Editing a minibinder against an HTH cro/C1-type domain-containing protein

The target is an HTH cro/C1-type domain-containing protein from Microbacteriaceae.

Target sequence: MPAEQDPEIEAEEILKQIFASNLRAYRRERGISQLALANELGLSPAYYGSIERGQRNLQFSTVGRIADSIGVHPFDLLTGHEPPPEDDDE

Starting binder sequence: SIEEFAKKIARRYVKKYKKKGGKLSVRQIQRIAIDVGFEFDANMRLVGKAISFLMRVNEMGIEMTEEVEEEIAKGLMKIAEEDAALEAAEAAEQ

Here is the predicted structure of the unmutated complex.
Amino acid sequence: MPAEQDPEIEAEEILKQIFASNLRAYRRERGISQLALANELGLSPAYYGSIERGQRNLQFSTVGRIADSIGVHPFDLLTGHEPPPEDDDE
Amino acid sequence: SIEEFAKKIARRYVKKYKKKGGKLSVRQIQRIAIDVGFEFDANMRLVGKAISFLMRVNEMGIEMTEEVEEEIAKGLMKIAEEDAALEAAEAAEQ
């Protein structure tokens, strides 16, 4: 059953959902369990599971650590796109 | 601080808007908010709200002035203040 969501609430949750989806895709591509990746990241399995469900409002320092650990640019994890060029991106 | 976070986003948005001479792309807005989010160790919800707010301002297509920059900063400060209150309430539940 699709639930109608307030557009403002959807916008607020979009980074959490995209991050969760991209992290899940990374883990599945490697063929490893949530437990295994949680251990690699230094996170409890329960906490990691909540991240993959889009339920955690991570500080950006944590986002950066996760991105570094898996070798993905944090902008890509947060948006699904490569970052635009700095200052020359007109 | 909340004020520094808000003012930096507003300044960068207005500066880039003026340099481009018009509306920014979604990715440009995301880059501004996400970069400042990393600088201030913001949370994902706050940065998401900031992006949504800037998207709405961007759609207005108004001329960027010092007065507009101040209003953008005020809007972002309100968003950040509300997010801080929400986060405190959530921490108390845990």

All structures and changes in binding described here are computed predictions, not measurements.

The first step is M44T, in the binder's third helix, where methionine packs against target L15, K16, F19, L58, F60 and V63. Predicted binding is weaker, and the starting design remains the incumbent. Threonine keeps the backbone hydrogen bonds to target N57 and L58 and adds polar contacts there, but packs only on L58 and F60. It is probably too short to fill this largely hydrophobic pocket.

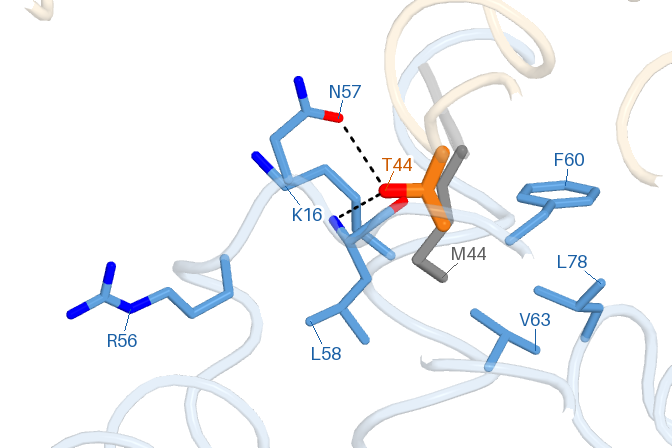
M44T near target K16, L58, F60 and V63, with the old side chain gray, the new one orange and target residues blue. Here and below, any dashes link polar atoms that lie close in one sampled model; the text follows the consensus of the predictions, so the two can differ.

K19R changes a lysine in the binder's first helix that touches target E90 and hydrogen-bonds to the backbone of D87. Predicted binding is essentially unchanged, so the incumbent stays. Arginine contacts target D88 and D89 instead, suggesting that this acidic tail accommodates either positive side chain.

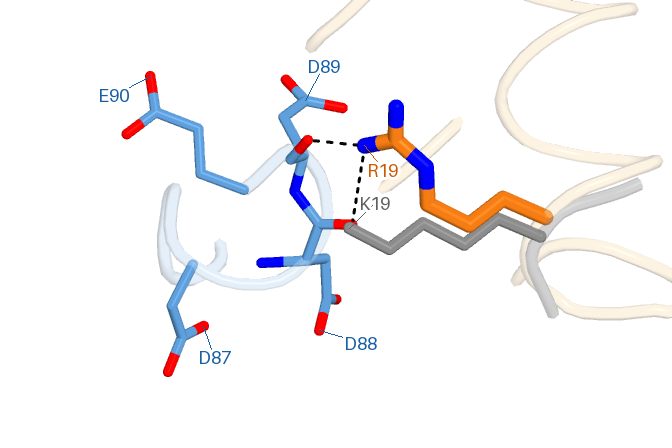
K19R beside target D87, D88, D89 and E90.

Next comes F38R/K49S. Binder F38, in the second helix, packs on target F60, P74 and L78, while K49, in the third, forms a salt bridge with target E12. The modelled interface deteriorates sharply, and the pair is dropped. Arginine retains only F60, and serine hardly reaches E12. Either the charge in a hydrophobic patch or the lost salt bridge could be responsible.

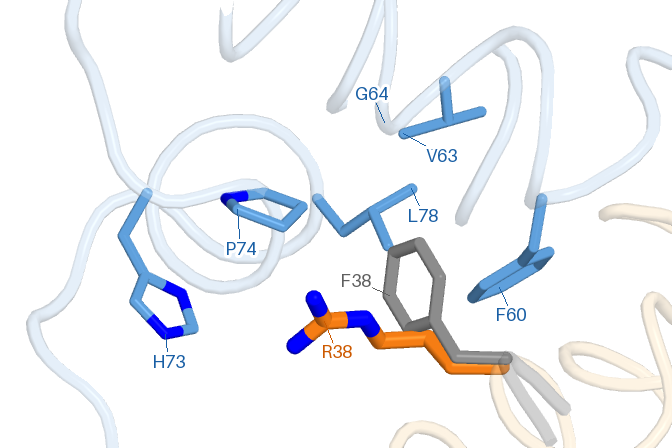
F38R among target F60, V63, P74 and L78.

In I34F/G48A, the second-helix isoleucine rests on target F60, F75 and L78, and the third-helix glycine only grazes target A11 and L15. The pair is predicted to stabilize the complex, and this design becomes the incumbent. Phenylalanine keeps the old partners and adds target L15 and T79, while alanine packs on E12 and L15. Both plausibly fill spare space, and alanine favors a helix more than glycine does, but their contributions cannot be separated.

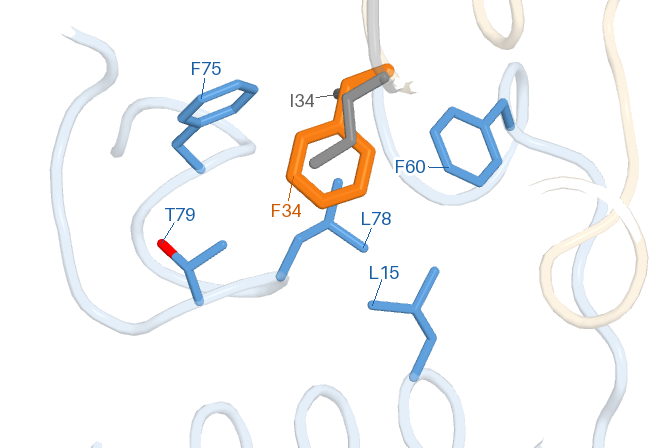
I34F with target L15, F60, F75, L78 and T79.

R31L/A48P replaces a second-helix arginine that packs on target F75 and hydrogen-bonds to the P84 backbone, along with the alanine against target E12 and L15. Predicted binding is far weaker, and neither edit is kept. The variant has no reliable docked arrangement, so its contacts cannot be read. Proline may disrupt the third helix, and leucine cannot make arginine's side-chain hydrogen bond.

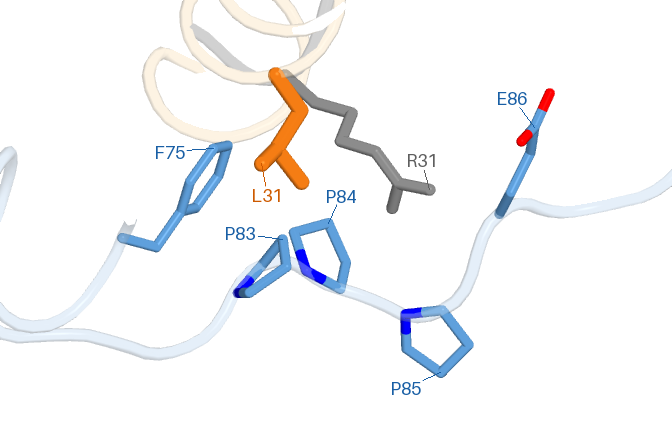
R31L, overlaid on the incumbent's pose, near target F75, P83, P84 and E86.

M44Q returns to the binder methionine lying among target L15, K16, F19, L58, F60 and V63. This edit is predicted to destabilize the complex severely and is discarded. The backbone hydrogen bonds survive, but glutamine packs only on target L58. Since it is nearly as long as methionine, the pocket seems to need nonpolar character as well as reach.

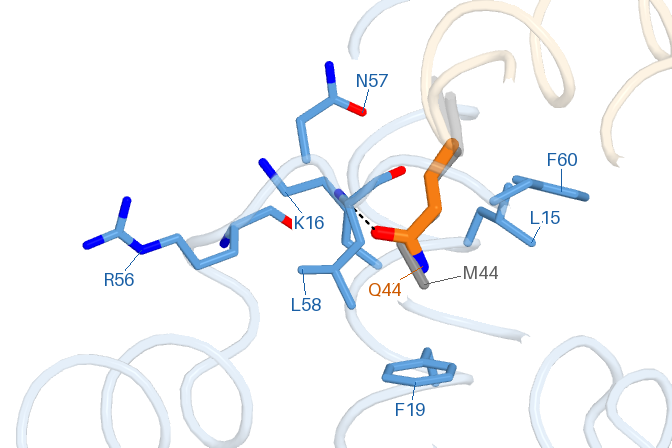
M44Q with target L15, K16, F19, L58 and F60.

The next step is D41E/R56E. Binder D41, in the loop between the second and third helices, hydrogen-bonds with target Q59, F60 and S61; binder R56, in the third helix, has no consistent partner. The variant is predicted to bind much worse, leaving the incumbent in place. E41 still touches S61 but loses the hydrogen bonds, perhaps because it is too long. Binder E56 finds no steady contact either, though reversing a charge near an acidic target may also matter.

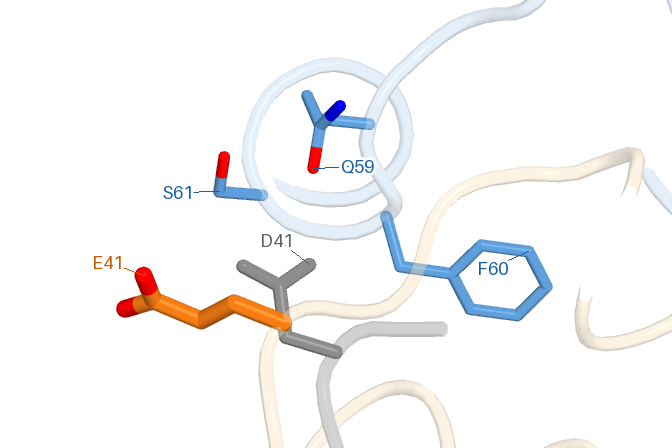
D41E beside target Q59, F60 and S61.

K49R alters the binder lysine that now packs on target E12. Predicted binding is stronger, and the edit joins I34F/G48A in a new incumbent. Arginine lies against target E8 instead, and binder A48 gains target A11. Its longer, positive side chain may suit this acidic helix face, although the contacts explain the gain only partly: binder N43 loses a hydrogen bond, and binder E82 comes close to the like-charged target E8.

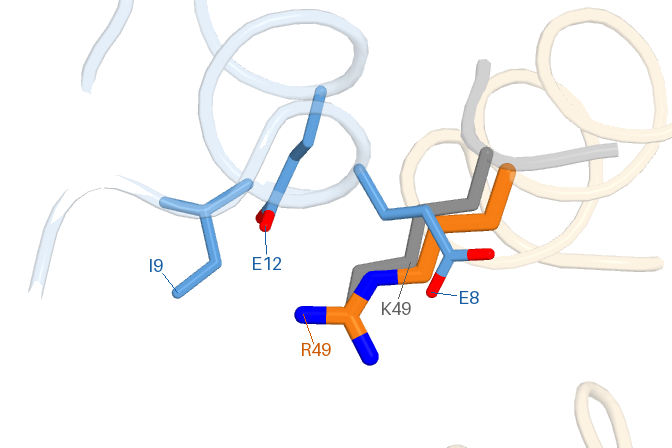
K49R near target E8, I9 and E12.

With N43H, the edit falls on a binder loop residue that packs on target N57. The modelled interface deteriorates, so asparagine stays. Histidine keeps N57 and adds target Q59, while binder A48 loses target A11. The contacts give no clear reason for the decline, and they show that touching more residues need not help.

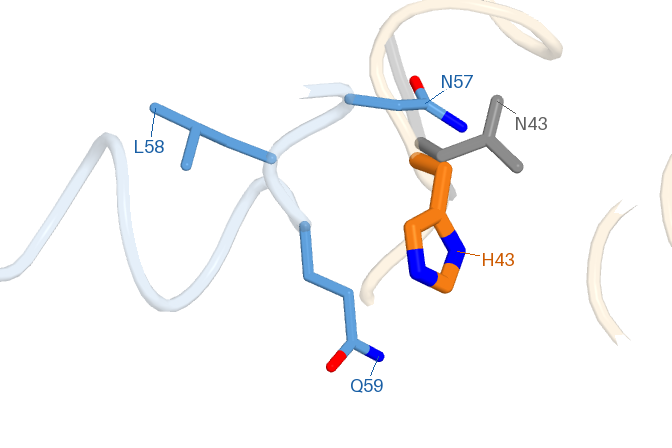
N43H with target N57, L58 and Q59.

F38Y adds a hydroxyl to the binder ring that now packs on target F60, V63, P74 and L78. Predicted binding is greatly reduced, and the edit is rejected. Tyrosine holds F60 and P74 but loses V63 and L78. The site probably has neither room nor a hydrogen-bond partner for the hydroxyl.

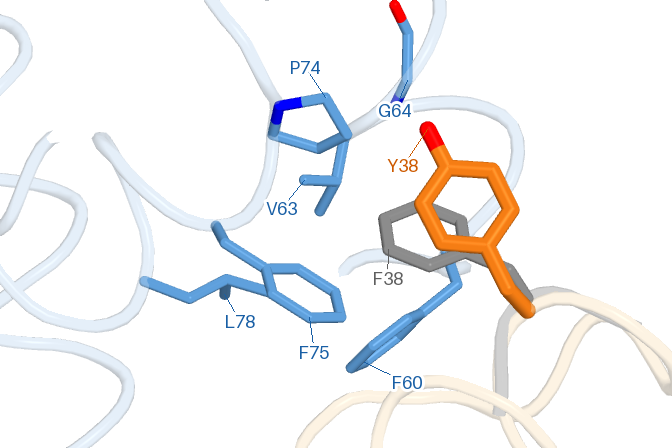
F38Y among target F60, V63, P74 and L78.

D41N removes the charge from the binder aspartate that hydrogen-bonds with target Q59, F60 and S61. The variant is predicted to bind about equally well, and the incumbent is retained. Asparagine packs on Q59 and keeps hydrogen bonds to the side chain and backbone of S61. Taken with the earlier glutamate variant, this suggests that a short polar group bonding to S61 matters more than charge.

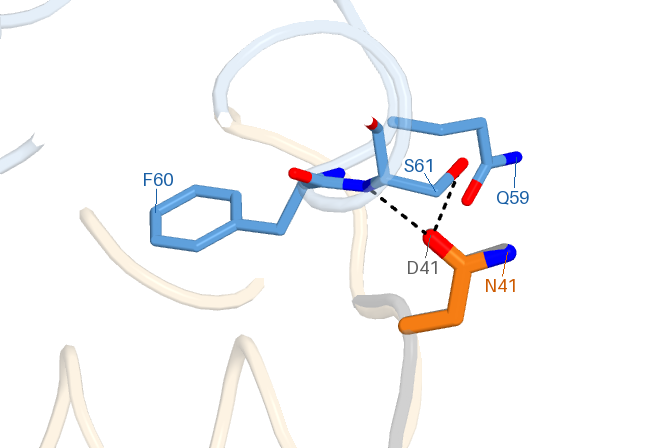
D41N beside target Q59, F60 and S61.

M44S shortens the binder methionine, which in this incumbent packs on target L15, K16, F19 and L58. The modelled interface deteriorates badly, and methionine is kept. Serine preserves the backbone hydrogen bonds but none of the packing. As with threonine and glutamine, the likely cost is a poorly filled hydrophobic pocket.

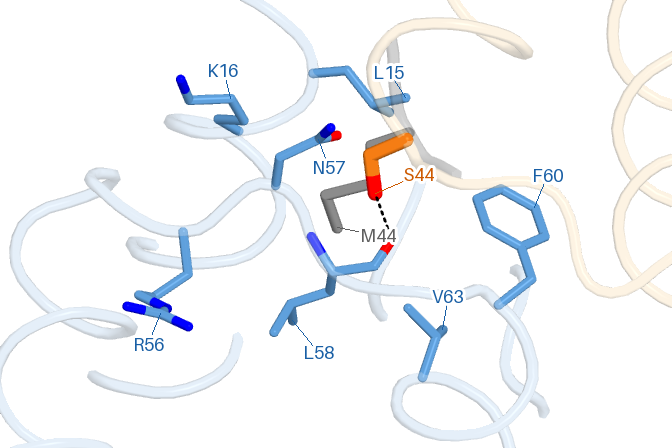
M44S with target L15, K16, L58, F60 and V63.

F38H puts a different ring in place of the binder phenylalanine against target F60, V63, P74 and L78. It is predicted to destabilize the complex greatly and is set aside. Histidine makes only a glancing contact with F60. A smaller, more polar ring apparently cannot cover this patch.

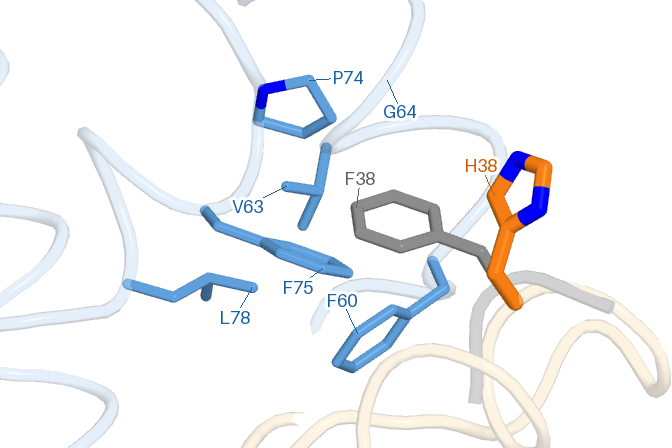
F38H among target F60, V63, P74 and L78.

F34Y/A42T follows. Binder F34 packs on target L15, F60, F75, L78 and T79, and A42, in the loop, shares a backbone hydrogen bond with target F60. Predicted binding is reduced, so the incumbent stands. Those contacts all persist, and tyrosine adds a hydrogen bond to the L78 backbone. The contacts therefore do not explain the loss; burying a hydroxyl or crowding the loop with threonine might.

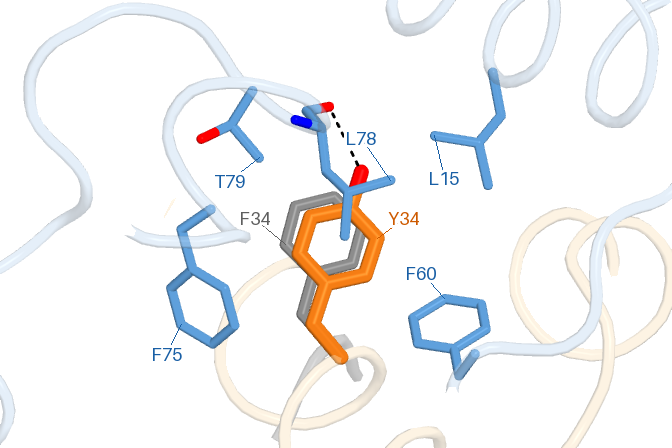
F34Y with target L15, F60, F75, L78 and T79.

F38I/R45L changes the binder ring on target F60, V63, P74 and L78, and a third-helix arginine that packs on target E12 and bonds through its backbone to N57. The pair is predicted to bind far worse and is not carried forward. Isoleucine reaches only F60, hinting that hydrophobicity without the right shape is insufficient. Leucine keeps arginine's contacts but removes a positive charge, and binder R49 and R56 lose their contacts with target E8, so either edit may contribute.

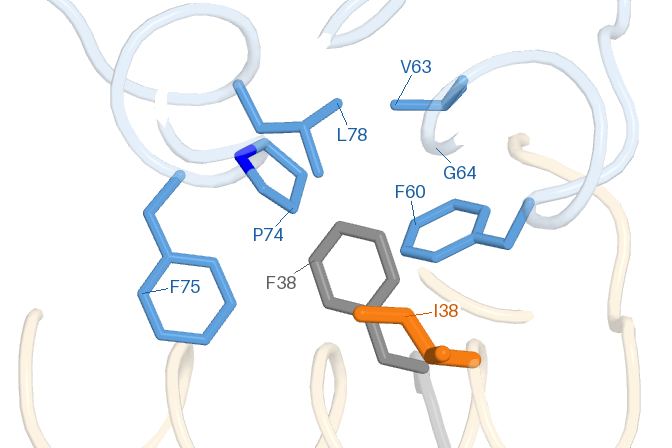
F38I among target F60, V63, P74 and L78.

R27F replaces an arginine in the binder's second helix that packs on target H81 and hydrogen-bonds to the backbone of target E82. Predicted binding scarcely changes, and the incumbent holds. Phenylalanine settles on target P84 instead, while binder R31 loses target F75. This position seems able to trade one kind of contact for another.

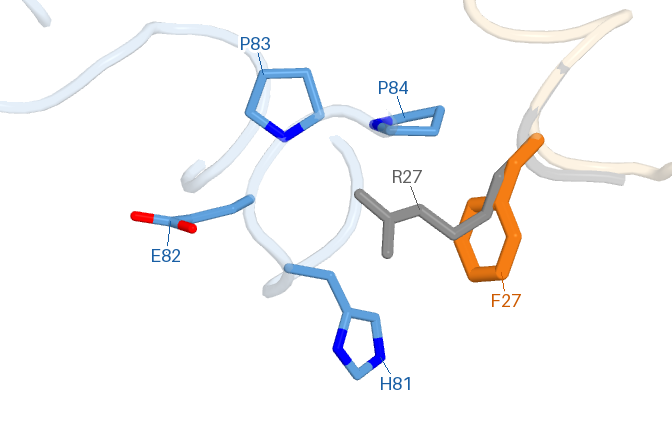
R27F near target H81, E82, P83 and P84.

A48V/S52T enlarges neighboring side chains on the binder's third helix: A48 packs on target A11, E12 and L15, and S52 just brushes target P7 and A11. Predicted binding is weaker, and both edits are dropped. Valine keeps alanine's partners and threonine reaches target E8, but binder F34 loses target L15. These branched residues may push the helices apart, and both favor a helix only modestly.

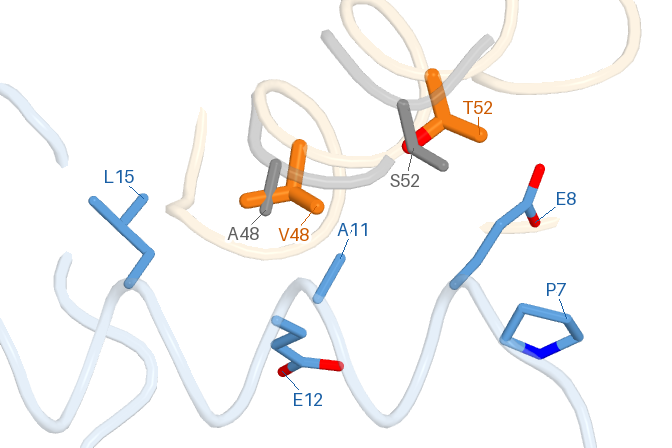
A48V/S52T facing target P7, E8, A11, E12 and L15.

R45H edits the binder arginine that packs on target E12 and makes a backbone hydrogen bond to N57. It is predicted to destabilize the complex, so arginine stays. Histidine keeps those contacts and adds hydrogen bonds to target K16 and N57, while binder R49 loses target E8. Giving up positive charge beside E12, as the leucine variant also does, may outweigh the new bonds.

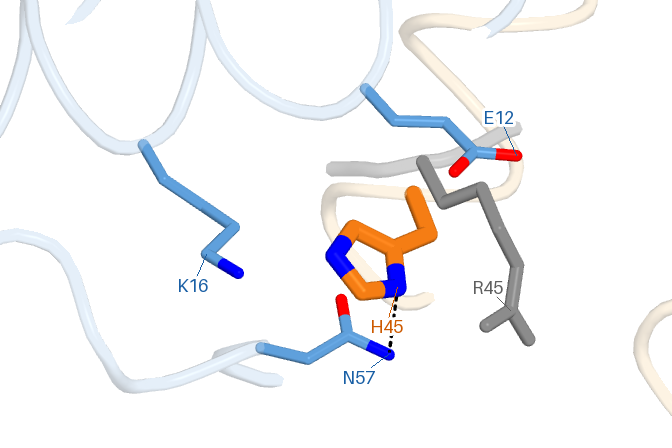
R45H with target E12, K16 and N57.

The best design overall carries I34F/G48A/K49R. It is predicted to bind better than the starting design, and its interface is modelled with confidence.

Final binder sequence: SIEEFAKKIARRYVKKYKKKGGKLSVRQIQRIAFDVGFEFDANMRLVARAISFLMRVNEMGIEMTEEVEEEIAKGLMKIAEEDAALEAAEAAEQ

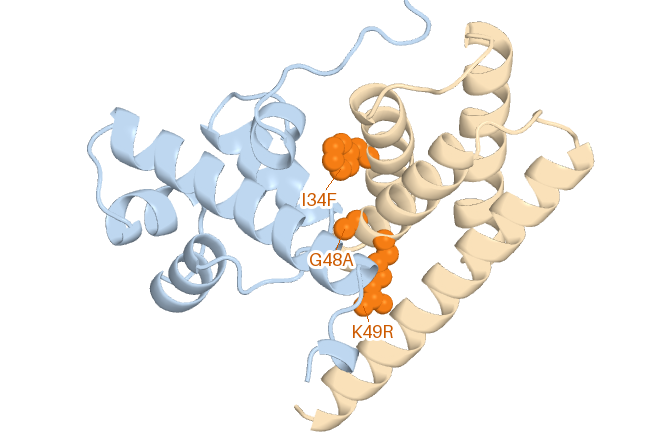
The whole final complex, with the target pale blue, the binder pale orange and side chains that differ from the start as orange spheres.

The predictions favor a binder that covers the target's hydrophobic surface around L15, F19, F60, F75 and L78 with closely fitting nonpolar side chains: phenylalanine at binder positions 34 and 38, methionine at 44 and a small alanine at 48. The evidence is firmest at 38 and 44, where single polar substitutions all weaken predicted binding; 34 and 48 are tested only in paired edits.

Around that core, the predictions favor aspartate or asparagine at binder position 41 to bond with target S61, asparagine over histidine at 43, and preserved backbone hydrogen bonds to target N57, L58 and F60. Arginines at binder positions 45, 49 and 56 suit the acidic face bearing target E8 and E12, with direct support at 45 and 49. Near the target's tail, binder positions 19 and 27 tolerate the changes tried, while R31 is best left as it is, on limited evidence. The things to avoid are polar or undersized groups in the core, proline or branched bulk around binder position 48, and extra hydrogen bonds gained at the expense of packing or complementary charge.